Q: Which part of the RelE toxin, here from Alteromonadales, does this nanobody cover, and with which loops? These are the two starting chains.
Target, RelE toxin: MTEKLKNKHVGTHFTVEHCDKAIDSFEDALVSVSPHKKKKTVTNAIIQLIDRLANGKRMSKENFPQEGNLPQGKGKFNAFKKIPVRAYCWLSTKHPNTYFISHYTYKDKQKLDKRDIDKVHANWNSKEK
Starting nanobody: QVQLQESGGGLVQPGGSLRLSCAASGFTFDGRFIGWFRQAPGKEREFVAASLWGLNTENYADSVKGRFTISTDNAKNTVYLQMNSLNSGDTAVYYCAALKRRNGIYTRPEAYAYWGQGTQVTVSS

Computed backbone of the complex, before any changes:
């Protein structure tokens, strides 16, 4: 049982909640992480970043950059950036004190691509509309 | 008691630059939007820019995008607004404010609980 990455993380400032299939996408991204021992290191680092966000702790621009635009002029979304895994998330306006994690991808240093934007927008529409 | 104090306003020629500061006392910004608003005479207070303190999320009104930059200094508990390429439409009293709720609608003045006294910016030829 992989207990370390929970669907919801409740902190002092925010709830950080995974969208549908976001945890599945994390497992998919981990397949590409090598060597195998690094998978645990990456998982622990992501959990620490989620915990920091949930508790409103300051995040570096290197670990939590602002990325692309949300639909309908509703602002921008951010990434958790821990090479080689990246997650995309946004602060909900509809759901009290909630960040949603859209999905994870395997990336070495690649920039945001159209597929990631489209996924963020689809998940945003599902949660915010 | 929470206090927000703006400074850095003044008279500037078109095309010029100013940097506004907003220092907070009795308050920490952690996980909260800090916004800049402006009000010209006879106009309603309008959104300029906002930053989610410590969490690298910023937004700008279309009229200032590309010309204004919001930034923060955690050690000084201070938010800045760097204003470049100023024009006469930027003449206003500028206010900083802190949002009531962490995920409130940060473009609306009604969503803010704490306000500074304002600093005048005048752009004249």
């Amino acid at each position: 049982m992989t207990e370390k990455l929970k669907n919801k993380h409740v902190g002092t400032h925010f709830t950080v909640e995974h969208c549908d299939k976001a945890i599945d996408s994390f497992e998919d991204a981990l397949v590409s992480v090598s060597p195998h021992k690094k998978k645990k290191t990456v998982t622990n680092a992501i959990i620490q970043l989620i915990d920091r966000l949930a508790n409103g702790k300051r995040m570096s621009k290197e670990n939590f950059p602002q990325e692309g635009n949300l639909p309908q002029g509703k602002g921008k979304f951010n990434a958790f950036k821990k090479i080689p895994v990246r997650a995309y998330c946004w602060l909900s306006t509809k759901h009290p004190n909630t960040y949603f994690i859209s999905h994870y991808t395997y990336k070495d240093k690649q920039k945001l691509d159209k597929r990631d934007i489209d996924k963020v927008h689809a998940n945003w529409n599902s949660k915010e509309k | 008691q929470v206090q927000l104090q703006e400074s850095g306003g003044g008279l500037v020629q078109p095309g010029g630059s100013l940097r506004l500061s907003c220092a907070a006392s009795g308050f920490t910004f952690d996980g909260r939007f800090i916004g800049w608003f402006r009000q010209a005479p006879g106009k309603e207070r309008e959104f300029v820019a906002a930053s989610l303190w410590g969490l690298n999320t910023e937004n700008y009104a279309d009229s200032v995008k590309g010309r204004f930059t919001i930034s923060t200094d955690n050690a000084k508990n201070t938010v800045y607004l760097q204003m470049n390429s100023l024009n006469s439409g930027d003449t206003a009293v500028y206010y900083c404010a802190a949002l009531k709720r962490r995920n409130g609608i940060y473009t609306r003045p009604e969503a803010y609980a704490y306000w500074g006294q304002g600093t005048q910016v005048t752009v004249s030829s």

A: It covers a mostly greasy patch of the toxin with a charged rim. Target Phe14, Leu53, Met59 and Leu91 supply the greasy part, Arg58 and Lys61 the positive charge, and exposed loop backbone offers hydrogen bonds. In the starting nanobody, CDR2 lays Leu55 on Phe14, Leu53, Met59 and Phe64, while CDR3 brings Arg102 to His13 and Phe14, and Asn103 to the loop around Pro96. Residues are numbered sequentially along each chain. Every structure and binding effect discussed here is a computed estimate that only experiment could confirm.

Q: Take N59T first. Asn59 is at the end of CDR2, making slight contact with target Gly75. What does the shorter threonine do?

A: The replacement is computed to be unfavorable, so the starting design remains the incumbent. Thr59 rests on target Leu91, and the nanobody shifts on the surface. Asp30 gains a salt bridge with target Arg58, and Phe33 and Leu52 reach Phe14. In exchange, Glu58 loses its backbone hydrogen bond to Gln66, Asn74 leaves Arg58 and Arg102 leaves Phe14. The contacts alone don't settle why the balance is negative.

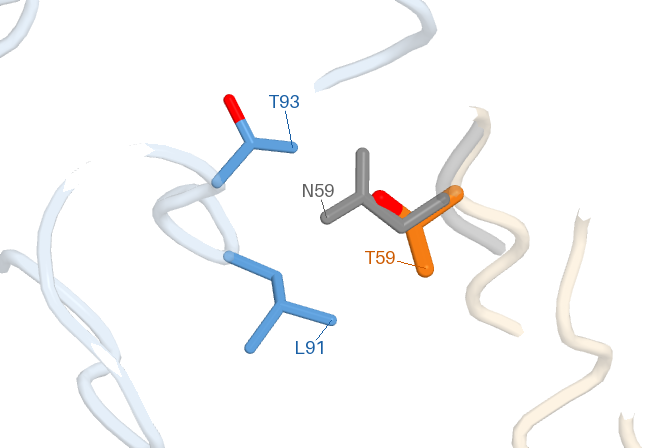
N59T beside target Leu91 and Thr93, with the old side chain in gray, the new one in orange and the target in blue. Each close-up shows one of several predicted models, with close polar atoms joined by dashes; some don't hold up in repeat predictions, and the text doesn't count them.

Q: What about N103Q + Y106L, both in CDR3?

A: Together they are computed to be strongly unfavorable, and the incumbent stays. Asn103 packs against target Leu91 and Pro96, and its side chain hydrogen-bonds to the backbone of Ser92, His95 and Asn97. Tyr106 only grazes Lys74 and Gly75. The mutant has no reliable predicted placement, so its new contacts can't be read. Glutamine's extra length may upset Asn103's close-set bonds, but the pair doesn't show which replacement does the harm.

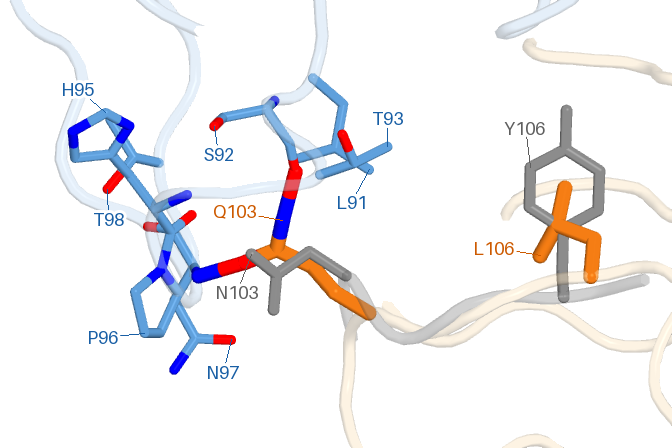
N103Q + Y106L near target Leu91, Ser92, Thr93, His95, Pro96, Asn97 and Thr98.

Q: Next is R102F, which puts an aromatic ring in CDR3 where a positive charge lies over target His13 and Phe14.

A: This mutant, too, is computed to be unfavorable, though less severely, and the incumbent is unchanged. Phe102 turns to target Leu91 and gives up both His13 and Phe14. Neighboring Asn103 loses its packing on Leu91 and its bonds to the backbone of Ser92 and His95. A likely reason is that the bulky ring takes space on Leu91 that Asn103 was using.

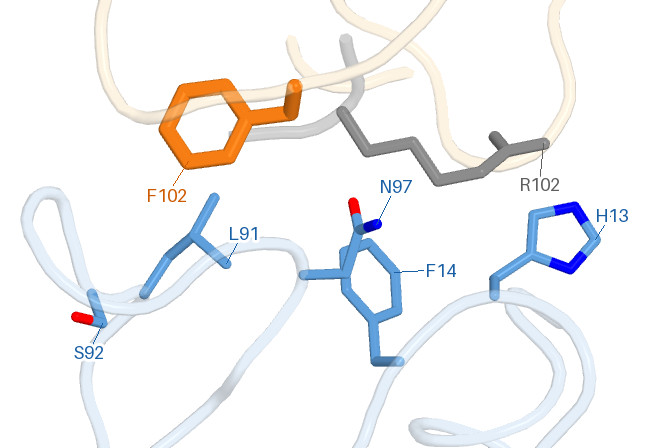
R102F near target His13, Phe14, Leu91, Ser92 and Asn97.

Q: Now L52V + N103T: one replacement trims a CDR2 side chain that slightly touches target Leu91 and Tyr99, the other shortens Asn103.

A: The pair is computed to be favorable and becomes the incumbent. The nanobody shifts, Val52 packs on Phe14, and Thr103 keeps only a light touch on Asn97. Asp30 now forms a salt bridge with Arg58, Phe33 meets Phe14, and Leu55 adds Gly56. The price is Asn103's whole set of bonds, plus side-chain bonds from Asn56 to the backbone of Met59 and Ser60 and from Thr57 to Asn78. The new salt bridge may help, but it also appears in N59T, so it isn't sufficient by itself. Credit can't be divided between the two replacements.

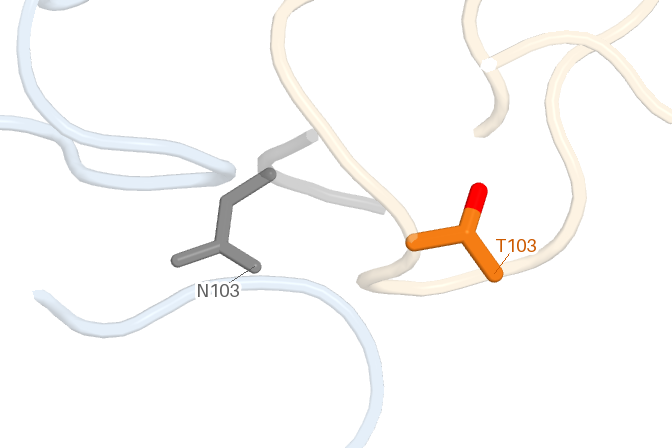
N103T, with no target residue close enough to be drawn.

Q: On that incumbent, what does G54R do? Gly54, in CDR2, has no side chain and pairs backbone to backbone with target Met59.

A: A strongly unfavorable effect is computed, and the incumbent holds. The backbone pairing survives, but Arg54 lies against target Arg58. Asp30 loses its salt bridge with that same arginine, Glu58 its bond to Gln66, and Lys65 its bond to the backbone of Gly73. Two positive charges side by side probably repel each other.

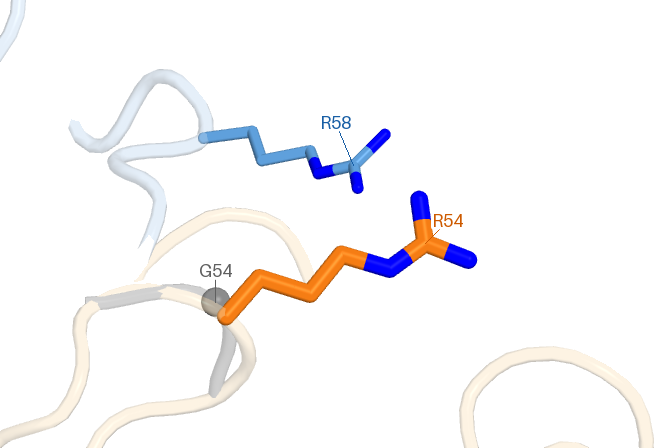
G54R beside target Arg58.

Q: Does G54R + N56D behave differently? Asn56 is also in CDR2, packed on target Lys61, with its side chain bonded to the backbone of Phe64.

A: No: this mutant is likewise computed to be strongly unfavorable, and the incumbent is kept. Asn56 also holds Gln66 and Asn78 through its own backbone, but no dependable pose remains to show what survives. Since G54R is already strongly unfavorable alone, the effect of N56D can't be separated.

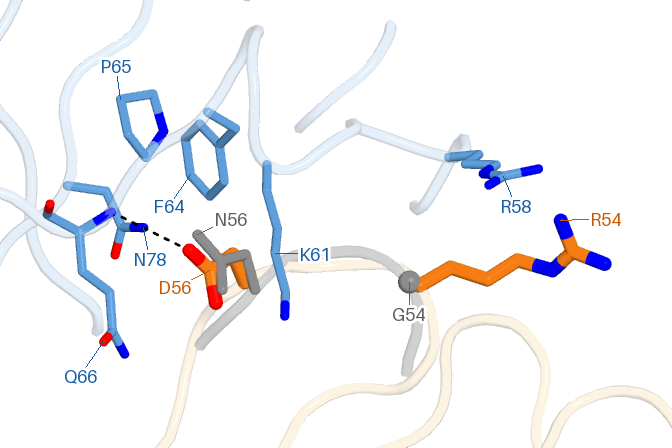
G54R + N56D near target Arg58, Lys61, Phe64, Pro65, Gln66 and Asn78.

Q: Try V52L + L55F, larger greasy side chains at two CDR2 positions facing target Phe14.

A: Strongly unfavorable is the computed result, so nothing is carried forward. In the incumbent, Val52 packs on Phe14, and Leu55 fits among Phe14, Leu53, Gly56 and Met59. The mutant loses any trustworthy pose. The added bulk may not fit, although leucine at 52 is also what the starting design carries. The two effects remain tangled.

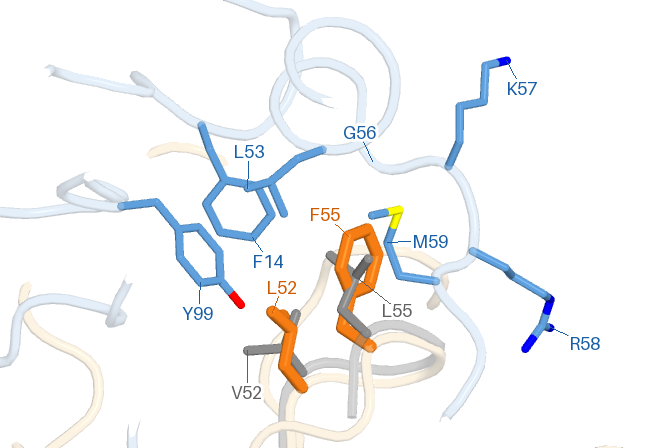
V52L + L55F near target Phe14, Leu53, Gly56, Lys57, Arg58, Met59 and Tyr99.

Q: And L55G, which removes that leucine side chain altogether?

A: This single replacement is computed to be strongly unfavorable, and the incumbent stands. Again the model can't place the mutant securely. Glycine has no side chain to cover Phe14, Leu53 and Met59, so the likely loss is greasy contact at the center of CDR2. Here the effect belongs to position 55 alone.

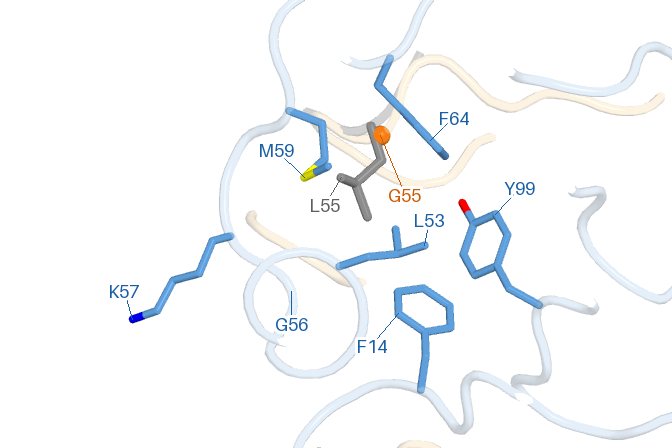
L55G near target Phe14, Leu53, Gly56, Lys57, Met59, Phe64 and Tyr99.

Q: G54A + R101Y combines a tiny side chain in CDR2 with a swap of charge for an aromatic ring in CDR3, over target His13.

A: The combination is computed to be unfavorable, without the severity of G54R, and the incumbent remains. Ala54 keeps the Met59 pairing and adds a backbone bond to Arg58, while Tyr101 still packs on His13. Trp53 gains contact with Arg58, and Leu55 with Tyr99. However, Asp30 loses its salt bridge with Arg58, and Asn56 and Glu58 lose their bonds to Gln66. The lost salt bridge is a plausible cost, as it also disappears with G54R, but neither replacement can be blamed separately.

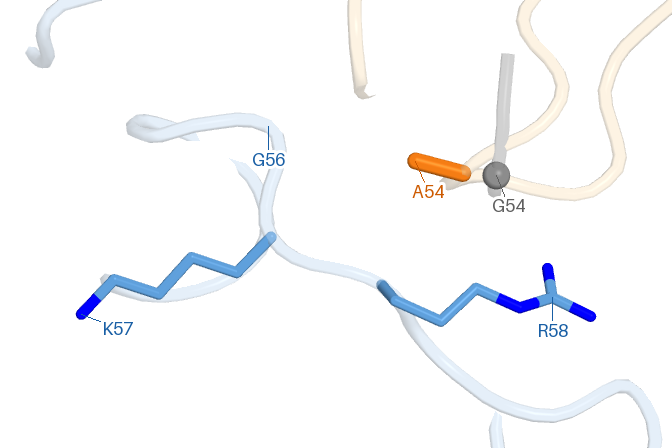
G54A near target Gly56, Lys57 and Arg58.

Q: How does N56R + R101H fare, with a long positive side chain at 56 and histidine facing target His13?

A: It is computed to be strongly unfavorable, leaving the incumbent in place. Arg56 still packs on Lys61 and keeps its backbone bonds to Gln66 and Asn78, but the side-chain bond to the backbone of Phe64 is gone. His101 gains a hydrogen bond to His13, and Leu55 loses Gly56. Arginine beside Lys61 sets like charges together, a probable cost, though the pairing leaves the blame uncertain.

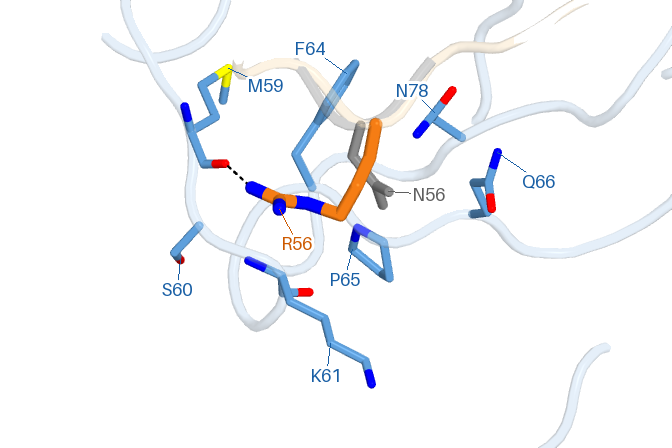
N56R near target Met59, Ser60, Lys61, Phe64, Pro65, Gln66 and Asn78.

Q: Consider T57Y + R102L. Thr57 in CDR2 packs on target Leu91 and bonds to Tyr99; Arg102 now bonds to Thr15 and to the backbone of Gly11 and Phe14.

A: The mutant is computed to be strongly unfavorable, and the incumbent is retained. No believable pose emerges. Leucine can't hydrogen-bond through its side chain, so all of Arg102's side-chain bonds must go, which probably hurts. Tyrosine's bulk at 57 may add to that, but the two aren't separated.

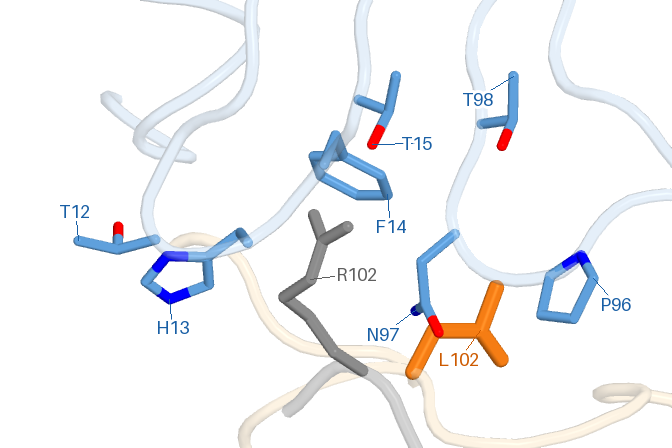
R102L near target Thr12, His13, Phe14, Thr15, Pro96, Asn97 and Thr98.

Q: D30Y changes a CDR1 residue that holds target Arg58 by a salt bridge and His13 through its backbone. Is the ring a fair trade?

A: Not by these predictions: D30Y is computed to be strongly unfavorable, and the incumbent is untouched. The mutant's position can't be modelled with confidence. Tyrosine carries no negative charge, so the salt bridge with Arg58 can't form, which is the likeliest reason.

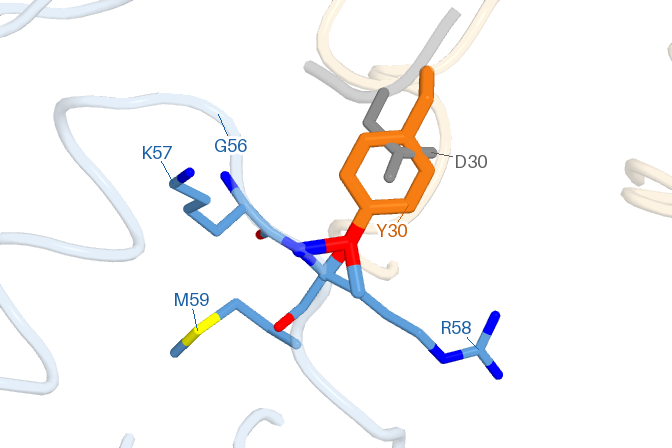
D30Y near target Gly56, Lys57, Arg58 and Met59.

Q: Back to position 59 with N59R. Asn59 now bonds to Gly75 and to the backbone of Lys74.

A: The longer side chain is computed to be favorable, and N59R joins the incumbent. Arg59 bonds to the backbone of Lys74, Lys76 and Leu91 and packs on Gly75 and Leu91. The only listed loss is Tyr106's packing on Thr93. Arginine's length and several hydrogen-bonding groups plausibly let it serve more of the exposed backbone.

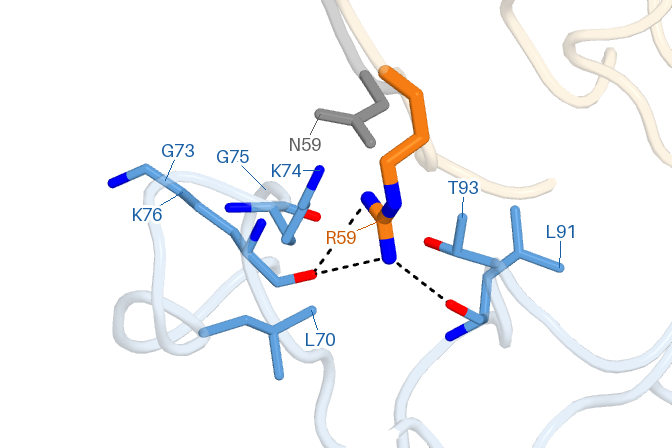
N59R near target Leu70, Gly73, Lys74, Gly75, Lys76, Leu91 and Thr93.

Q: With Arg59 in place, what of W53E + R59Y? Trp53, also in CDR2, has only a slight contact with target Arg58.

A: That mutant is computed to be strongly unfavorable, so the incumbent keeps Arg59. Its pose is too uncertain to read. Tyrosine has fewer hydrogen-bonding groups than arginine and probably can't replace all three backbone bonds. The part played by W53E is unknown.

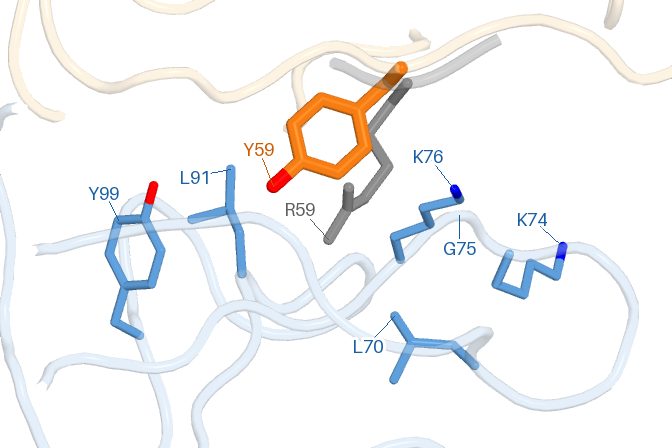
R59Y near target Leu70, Lys74, Gly75, Lys76, Leu91 and Tyr99.

Q: And R102K + I105L? Both are in CDR3; Ile105 packs on target Pro96.

A: The pair is computed to be favorable and becomes the incumbent. Lys102 keeps the bond to the backbone of Gly11 and the packing on His13 and Asn97, and adds packing on Phe14. It drops the bonds to Thr15 and the backbone of Phe14, and the contact with Thr12. Leu105 still packs on Pro96. Retained positive charge may explain why the change is tolerated, but the contacts don't explain the gain.

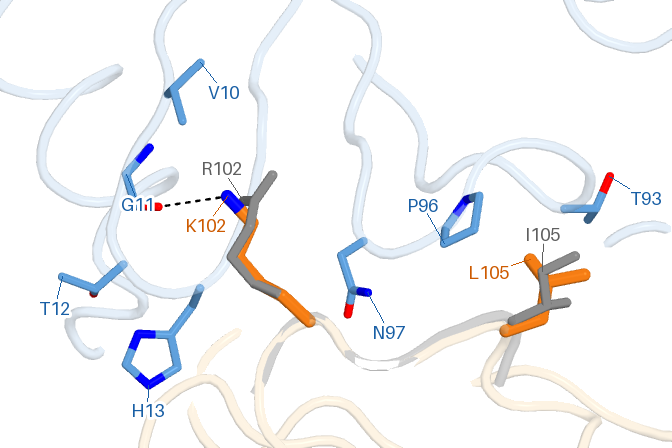
R102K + I105L near target Val10, Gly11, Thr12, His13, Thr93, Pro96 and Asn97.

Q: Which design is best overall, and what does this surface want from a binder?

A: The best is the incumbent carrying L52V, N59R, R102K, N103T and I105L, computed to be strongly favorable relative to the start.
Final nanobody: QVQLQESGGGLVQPGGSLRLSCAASGFTFDGRFIGWFRQAPGKEREFVAASVWGLNTERYADSVKGRFTISTDNAKNTVYLQMNSLNSGDTAVYYCAALKRKTGLYTRPEAYAYWGQGTQVTVSS

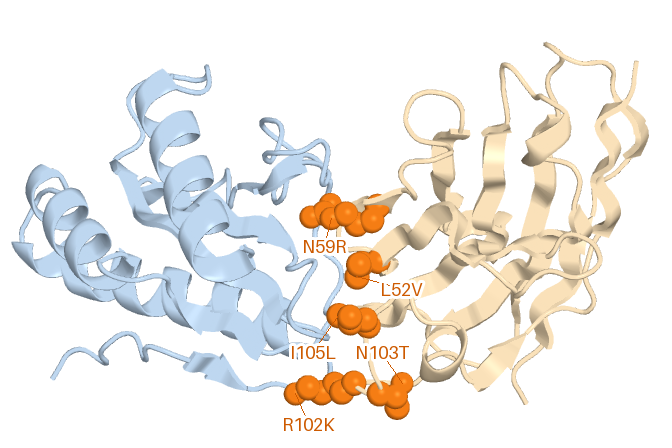
The whole final complex, with the target in pale blue, the binder in pale orange and the side chains that differ from the start as orange spheres.

The predictions favor a greasy, well-fitted CDR2 center: Leu55 over target Phe14, Leu53 and Met59, with Val52 beside it. Gly54 is best left bare, since arginine there is strongly unfavorable and alanine, tested only in a pair, does no better. Asp30 should keep its negative charge for target Arg58. Position 59 favors a long side chain rich in hydrogen-bonding groups, as arginine outdoes asparagine. Position 102 favors a positive charge: phenylalanine is unfavorable, and so is leucine in its pair. Asn56 looks worth keeping, though its replacements were never tested alone. At 103, threonine is accepted alongside L52V, and at 105 leucine keeps the contact with Pro96. The things to avoid are extra positive charge near target Arg58 and, probably, Lys61, and the loss of Leu55's greasy cover.